# Designing a minibinder for the strand edge of RimP

A methionine sat at the start of a helix in the target, offering its flexible, nonpolar side chain beside the open edge of a β-strand. The target was the ribosome maturation factor RimP from Lactobacillaceae, and the design placed against it was a minibinder of 64 residues. All structures and binding effects described here were predicted by computation, with no experimental measurement behind them.

Target sequence: MAQAKNQALLDILEPIIADQGLLLWDLNIKQVGGQKTVEVLVDLPEHQNISMAQITEFTQAVNEALDSAEVDPVPGEYMLDIASPGMDRSLALPWHFAWAKDGDLAVTLALFAAKDGQKKWTGEITDLRDTGLTLQTDQEKLEVNFDEIAKAIVAVQF

Starting binder sequence: MTIEELIKLSKYEEEEEELPKGIRLYKRTIPLNRLKGSKAPKIIVEEYFDPKNKPIQFRLKLLR

Predicted complex (target, then binder):
Amino acid sequence: MAQAKNQALLDILEPIIADQGLLLWDLNIKQVGGQKTVEVLVDLPEHQNISMAQITEFTQAVNEALDSAEVDPVPGEYMLDIASPGMDRSLALPWHFAWAKDGDLAVTLALFAAKDGQKKWTGEITDLRDTGLTLQTDQEKLEVNFDEIAKAIVAVQF
Amino acid sequence: MTIEELIKLSKYEEEEEELPKGIRLYKRTIPLNRLKGSKAPKIIVEEYFDPKNKPIQFRLKLLR
């Protein structure tokens, strides 16, 4: 089931994102432990990492713009949750996969059905198409369509 | 007072939590007092560090 984007909220966020030179990774309105939460994931472009100071400045600007808006885009009480994407960076939108490929980042795919007895596959994206991708693992290349992928994240090594 | 100033200058409650893969979470809760009739606003700052103590994620929560 698809949810419509909150365009009024995006109209407030996007000018601030542009003014501060940021990248909007994702925007989610959800319930977290019974608390309505507006989650804004932001980073820097070109695979750079946003700092706490930048998140704080962005939060300040967003909070002020929300206070000044003629029509409240998210009526009622909620938690404004502004964060960098983190180590479990989810690849949920088509451009996220292109971003991961551009950065030569390893990704982990969880598939709806097993291929060769495995539902989870980790590797680098070597080809990206409108319908799917090729993932190079240590052992082999995996050809997968997007509709076969239940979840995708950036693979983190420490 | 800006959010940055509130974070730097306010007394806060601090918690530390160890997460899977050796990730450490430092959480600061800044209770903002207010006079009668209003909900106390709250700022929560979360900082995540990898096992080598390198920062890997930041999160700032503000109740509206």

The binder's fourth strand ran along the target's strand edge, with backbone hydrogen bonds joining binder Phe58, Leu60, Leu62 and Arg64 to target Ser84, Ile82, Leu80 and Tyr78, respectively. Side chains alternate between the faces of a strand, so those binder residues pointed toward the target helix that began with the methionine, Met52, while binder Arg59, Lys61 and Leu63 lay on the opposite face. A script chose the substitutions, and each trial was built on the running best and compared with it.

## The strand beside target Met52 and Met87

Trial 1 combined I3V, E13I and F58R, and it came out behind the starting design in the prediction. Binder Ile3 had rested against target Thr56, Thr59 and Gln60, whereas the shorter valine reached only Thr56 and lost the backbone hydrogen bond to Gln60. Binder Arg58 kept the phenylalanine's contacts with target Ser51, Met52 and Ser84 and added a hydrogen bond to the backbone of target Ile50. Binder position 13 had no lasting contact either way, making the other substitutions the likelier causes.

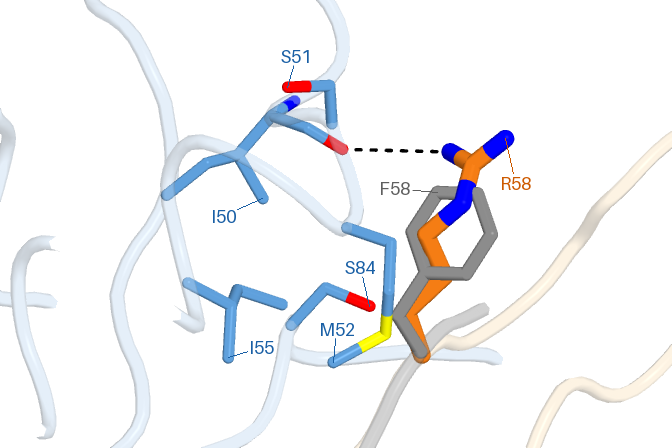
F58R is shown near target Ile50, Ser51, Met52, Ile55 and Ser84, with the old side chain in gray, the new one in orange and the target's residues in blue. Dashes in these pictures mark polar contacts in a single prediction; the description keeps to bonds found in a majority of the models.

With D50K, I56V and F58V in trial 2, predicted affinity decreased sharply. Binder Ile56 had lain against target Met87 and Phe158, but valine only grazed the loop around Met87. Binder Val58 held the strand pairing and target Met52 but no longer reached target Ser51, and binder Leu60 also lost Met52. Binder Lys50 touched target Phe158 as the aspartate had. Shrinking two nonpolar side chains together probably left the interface poorly filled.

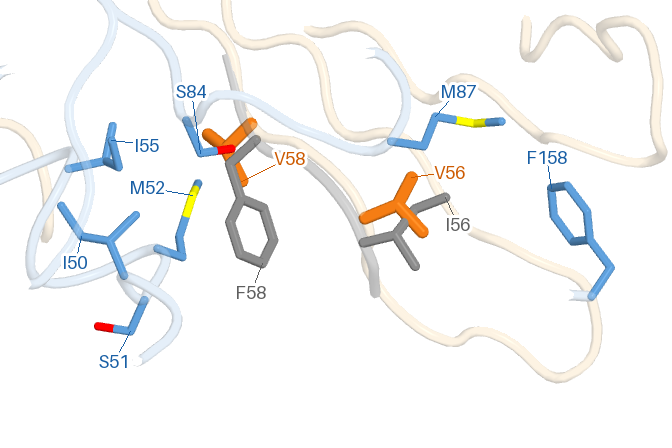
F58V and I56V are shown with target residues including Ser51, Met52, Met87 and Phe158.

In trial 3, I3V, Q57E and F58R gave a poorer predicted binder. Binder Val3 retained only target Gln60, and binder Arg58 behaved as before. Binder Glu57 exchanged the glutamine's hydrogen bond to the backbone of target Ser84 for one to that of Met87, and it brought a negative charge close to target Asp88. Repulsion may have contributed, although its share could not be separated.

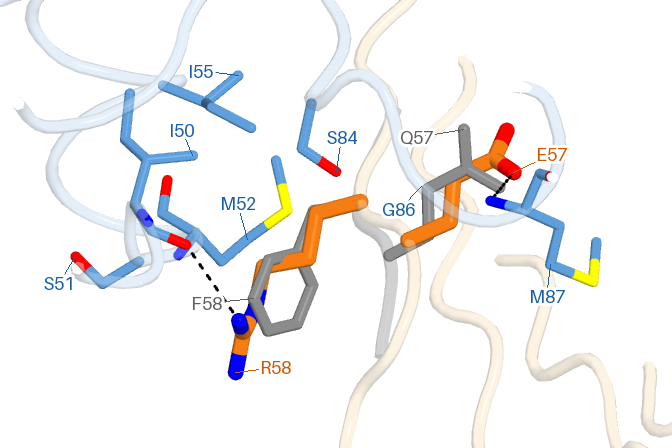
F58R and Q57E appear beside target Met52, Ser84, Gly86 and Met87.

## The middle of the strand pairing

Trial 4 introduced I23G, I56K and L62E, and predicted binding was reduced. Glycine, having no side chain, gave up the contacts of binder Ile23 with target Met87 and Phe158, and binder Lys56 kept only Met87 from that pair. Binder Glu62 formed a hydrogen bond with target Asn63 where leucine had simply leaned against it. The loss of nonpolar cover around target Met87 and Phe158 was a plausible cause.

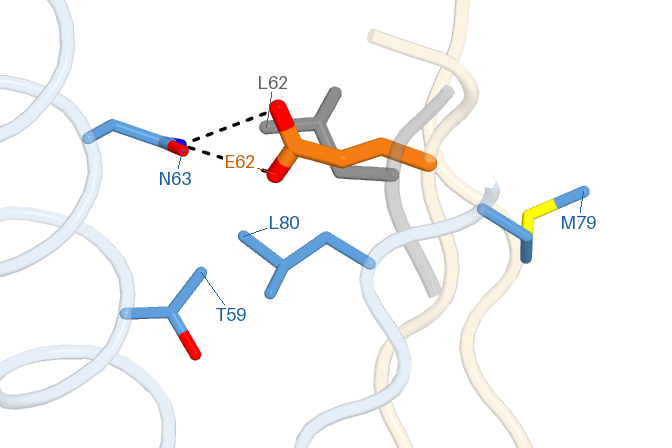
L62E is shown with target Thr59, Asn63, Met79 and Leu80.

R59E, L62M and L63D, in trial 5, left predicted binding essentially unchanged. Binder Arg59 had formed salt bridges with target Glu39 and Asp81, and glutamate replaced them with a like charge near Asp81. Binder Met62 preserved the leucine's contacts, while binder Asp63 only brushed the surface where Leu63 had met target Glu77 and Met79. The contacts did not explain why these losses were tolerated, though the backbone pairing survived. The starting design remained the running best.

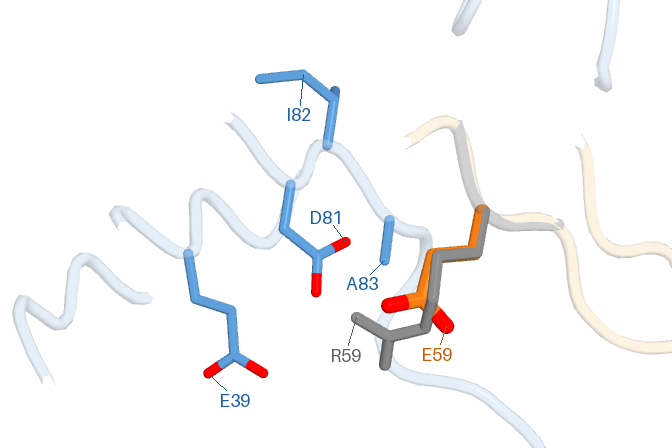
R59E is drawn opposite target Glu39, Asp81, Ile82 and Ala83.

## The binder's third strand

Trial 6 made the single substitution P41K, and predicted binding was improved. Binder Pro41 had made no lasting contact, whereas lysine formed a salt bridge with target Glu77. Elsewhere, binder Ser38 gained hydrogen bonds to target Asn63 and Asp67, and binder Glu4 met target Thr56, while binder Ile3 lost target Thr59 and binder Val45 lost target Met52. The benefit may have come from the charge pair, from relieving a strand of proline's restricted backbone, or from both. P41K was carried forward in the new running best.

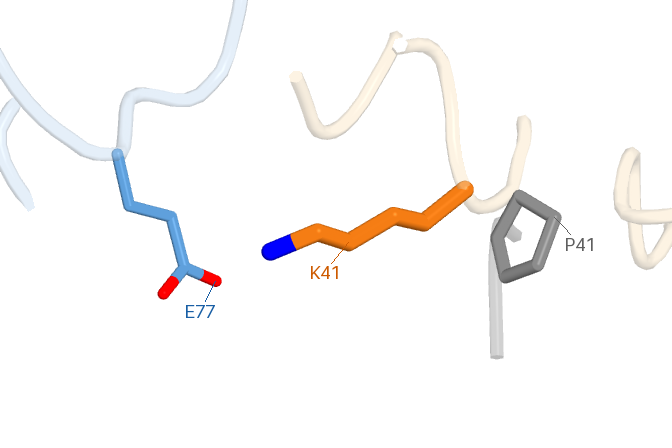
P41K is shown with target Glu77.

In trial 7, E47D was predicted to weaken binding. In the running best, binder Glu47 lay against target Met52, which aspartate scarcely reached. Both residues carry the same charge, so the missing methylene group probably mattered: even a charged side chain can offer its carbon stem to a nonpolar neighbour.

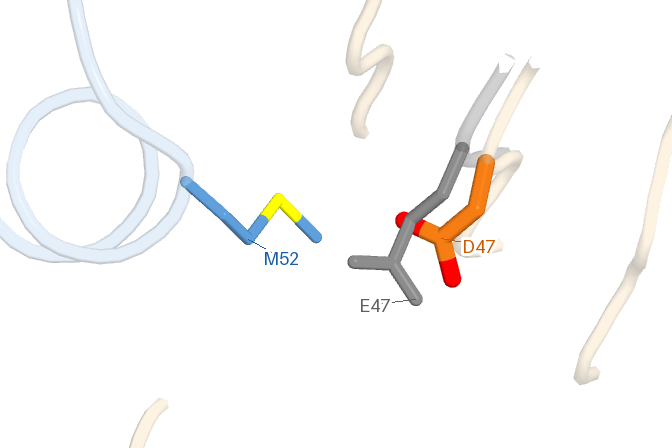
E47D is shown beside target Met52.

## The margins of the interface

Trial 8 tested K21R, which came out about level in the prediction. Binder Lys21 had only skimmed target Phe158. Arginine settled against it, formed a salt bridge with target Asp88 and donated a hydrogen bond to the backbone of target Val156. The cost of ordering a long side chain and stripping away its water may have offset these additions, and the substitution was not kept.

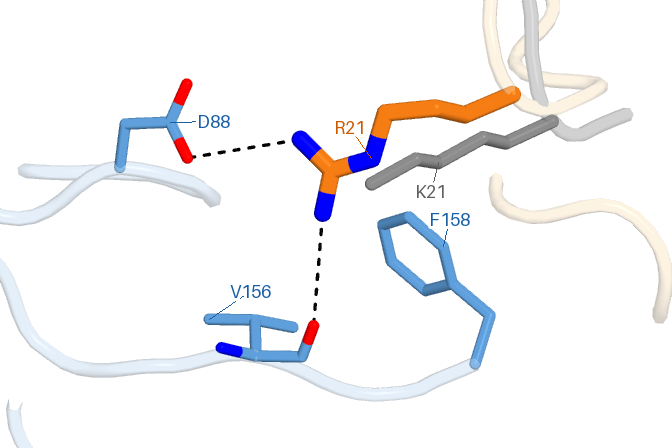
K21R appears with target Asp88, Val156 and Phe158.

After K8N in trial 9, predicted affinity stayed about the same. Neither lysine nor asparagine at this position in the binder's first helix made steady contact with the target, which fitted the neutral result. Binder Lys8 was retained.

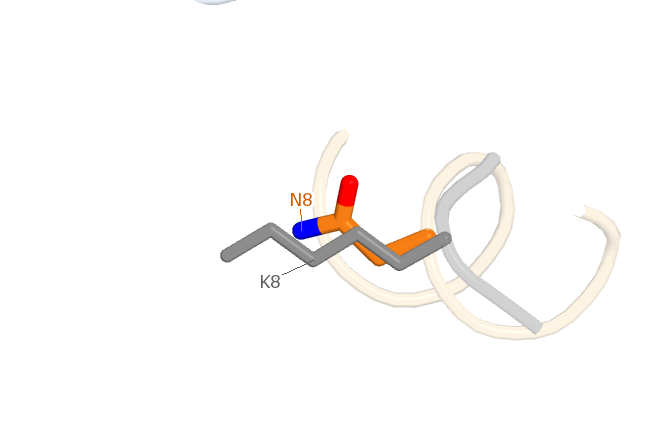
K8N is shown with no target residue near enough to be drawn.

Trial 10, L63V, yielded a comparable predicted binder. Binder Leu63 had touched target Glu77 and Met79, and valine kept only Met79, while binder Leu60 and Leu62 picked up target Ile55 and Thr59, respectively. Together with trial 5, this suggested a tolerant position. The running best kept its leucine.

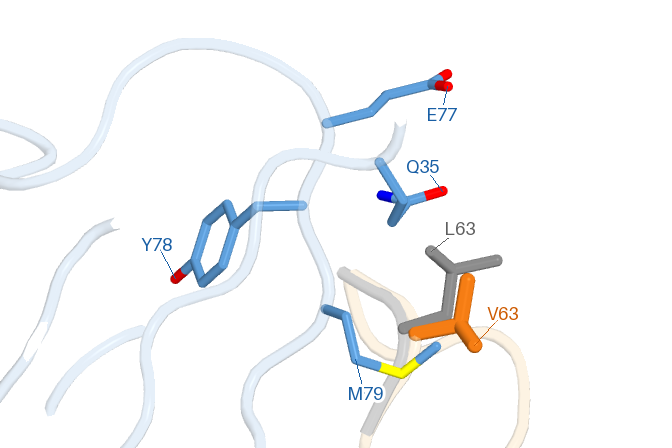
L63V is drawn among target Gln35, Glu77, Tyr78 and Met79.

## Along the target helix

Trial 11 brought together I3L, E4I and S38T, and it came out ahead in the prediction. Binder Glu4 had touched only target Thr56, but isoleucine spread across Thr56, Glu57 and Gln60 and gained a backbone hydrogen bond to Gln60. Binder Leu3 kept target Gln60 while giving up Asn63, and binder Thr38 preserved the serine's hydrogen bonds to target Asn63 and Asp67. E4I seemed the likeliest contributor, since it broadened the contact and removed a negative charge near target Glu57, but it was not tested alone. All three substitutions entered the running best.

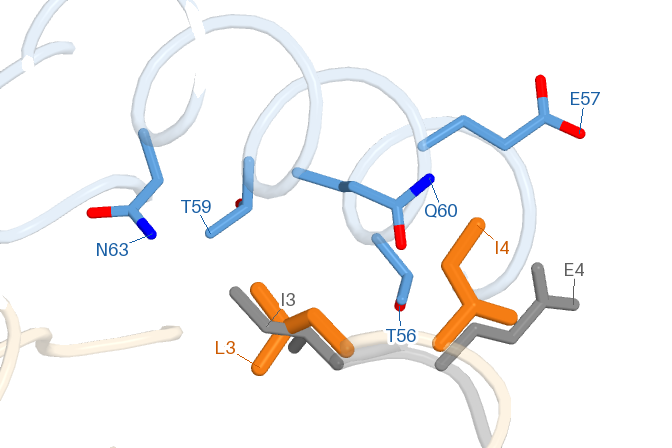
E4I and I3L are shown along target Thr56, Glu57, Thr59, Gln60 and Asn63.

F58R stood alone in trial 12, and predicted binding was greatly reduced. By now binder Phe58 nestled against target Ser51, Met52 and Ile55. Arginine kept the backbone bonds to target Ser84 but lost Ile55. Its neighbours loosened too, as binder Arg59, Leu60 and Leu62 lost their packing against target Asp81, Met52 and Thr59, respectively. This isolated the cost of the substitution and suggested that the largely nonpolar patch suited an aromatic ring better than a charged group.

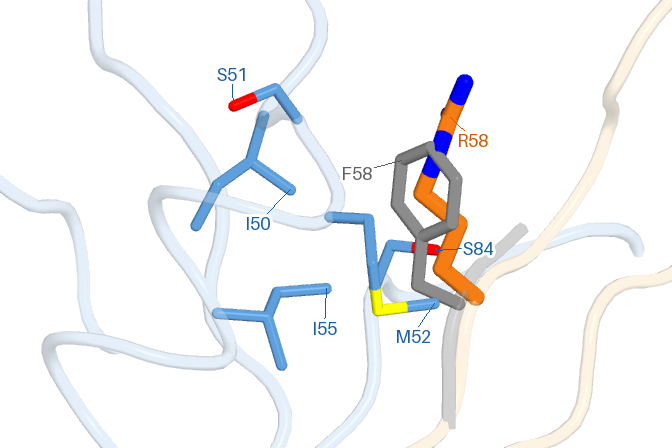
F58R is drawn against target Ile50, Ser51, Met52, Ile55 and Ser84.

In trial 13, with K21R, K54E and F58R, predicted affinity decreased. Binder Arg21 made the contacts seen in trial 8 and also reached target Met87, while binder position 54 had no steady partner before or after. This time binder Arg58 retained target Ile55 and bonded to the backbone of Ile50, yet binder Leu60 again lost target Met52. The extra contacts may explain why the decline was smaller than with F58R alone.

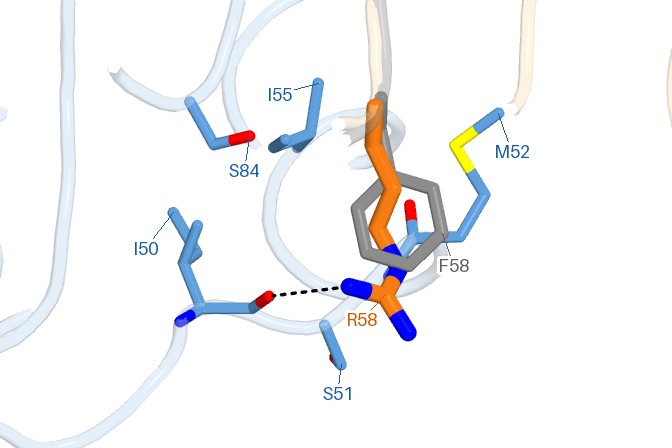
F58R appears with target Ile50, Ser51, Met52, Ile55 and Ser84.

## The binder's first helix and fourth strand

Trial 14 made S10N, with no appreciable change in predicted binding. Like position 8 in the same binder helix, position 10 held no lasting contact with either side chain. The serine stayed.

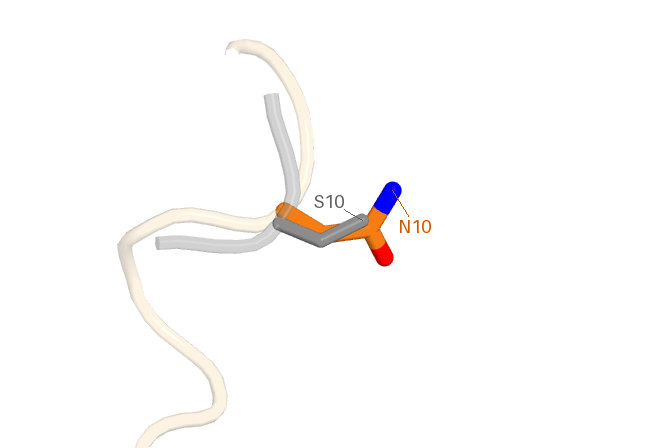
S10N is shown without target residues, none being close enough to draw.

I56V, Q57F and L60V made trial 15 a much poorer predicted binder. Binder Val56 lost the isoleucine's contact with target Met87. Binder Phe57 reached that methionine but could not make the glutamine's hydrogen bond to the backbone of target Ser84. Binder Leu60 had spanned target Met52, Thr56 and Thr59, whereas valine touched Ile55 and Thr59. Valine generally suits strands, but here, as in trial 2, it may have been too short.

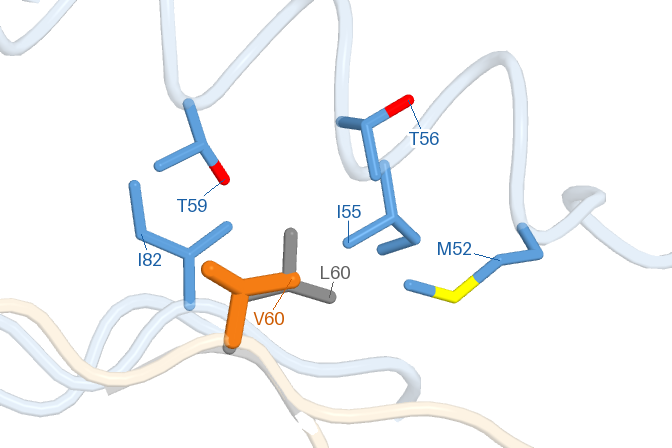
L60V is shown with target Met52, Ile55, Thr56, Thr59 and Ile82.

Trial 16 combined G37A, F58P and R59N and fell far behind in the prediction. Binder Ala37, like the glycine, hardly met target Asp67. Binder Pro58 kept the phenylalanine's neighbours but lost part of the backbone hydrogen bonding to target Ser84, consistent with proline's lack of an amide hydrogen. Binder Asn59 replaced the salt bridges to target Glu39 and Asp81 with a hydrogen bond to Asp81. Because losing those bridges had been tolerated in trial 5, proline was the stronger suspect.

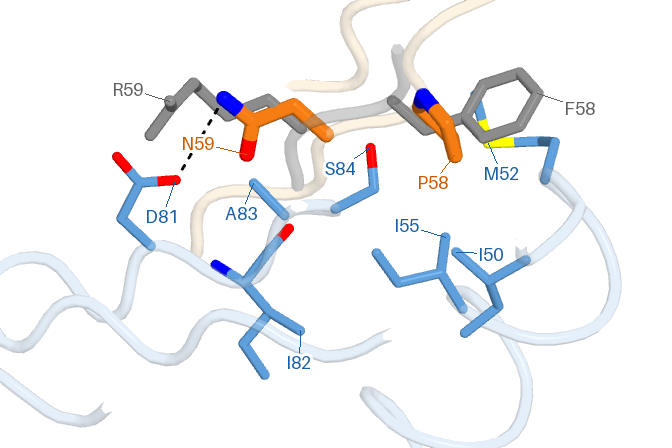
F58P and R59N appear with target residues including Met52, Ile55, Asp81 and Ser84.

In trial 17, I4L, K39L and L62I were predicted to weaken binding substantially. Binder Leu4 kept target Thr56 but lost the isoleucine's hold on Glu57 and Gln60. Binder Leu39 retained the lysine's backbone hydrogen bond to target Asp67 and also leaned against that residue, while binder Ile62 had the same partners as leucine. Binder Glu47 lost target Met52. The losses at binder position 4 suggested that side-chain shape mattered there, although no single substitution could be blamed.

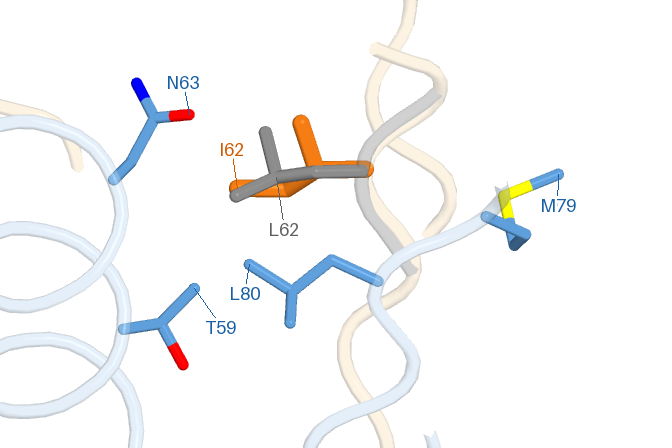
L62I is drawn beside target Thr59, Asn63, Met79 and Leu80.

## The whole interface

The best design overall came from trial 11. It carried I3L, E4I, S38T and P41K, was a better predicted binder than the starting design, and had a confidently modelled interface.

Final binder sequence: MTLIELIKLSKYEEEEEELPKGIRLYKRTIPLNRLKGTKAKKIIVEEYFDPKNKPIQFRLKLLR

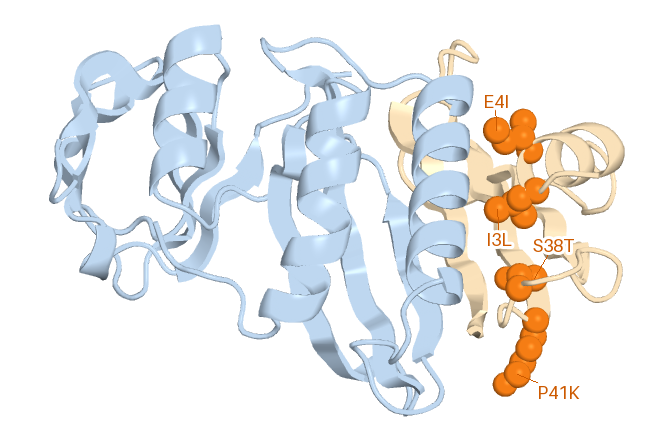
The whole final complex is shown with the target in pale blue, the binder in pale orange and the side chains that differ from the start as orange spheres.

The predictions favored a binder strand that paired with the target backbone from Tyr78 to Ser84 and presented large nonpolar side chains to the adjacent helix. The clearest case was binder Phe58 against target Met52 and Ile55, with binder Glu47 long enough to reach the same methionine. Combined substitutions also pointed to keeping binder Leu60 on the helix and binder Ile23 and Ile56 over target Met87. Around this core, the predictions favored lysine at binder position 41, opposite target Glu77, and binder Leu3, Ile4 and Thr38 as a group along the target helix.

They disfavored arginine at binder position 58 and aspartate at 47. With less certainty, they argued against proline in the pairing strand, valine at binder positions 56, 58 and 60, and leucine at 4. The substitutions tried at binder positions 8, 10, 21 and 63 made little predicted difference, even when one added a salt bridge, so preserving the backbone pairing and the nonpolar fit around target Met52 appeared to be the first priority.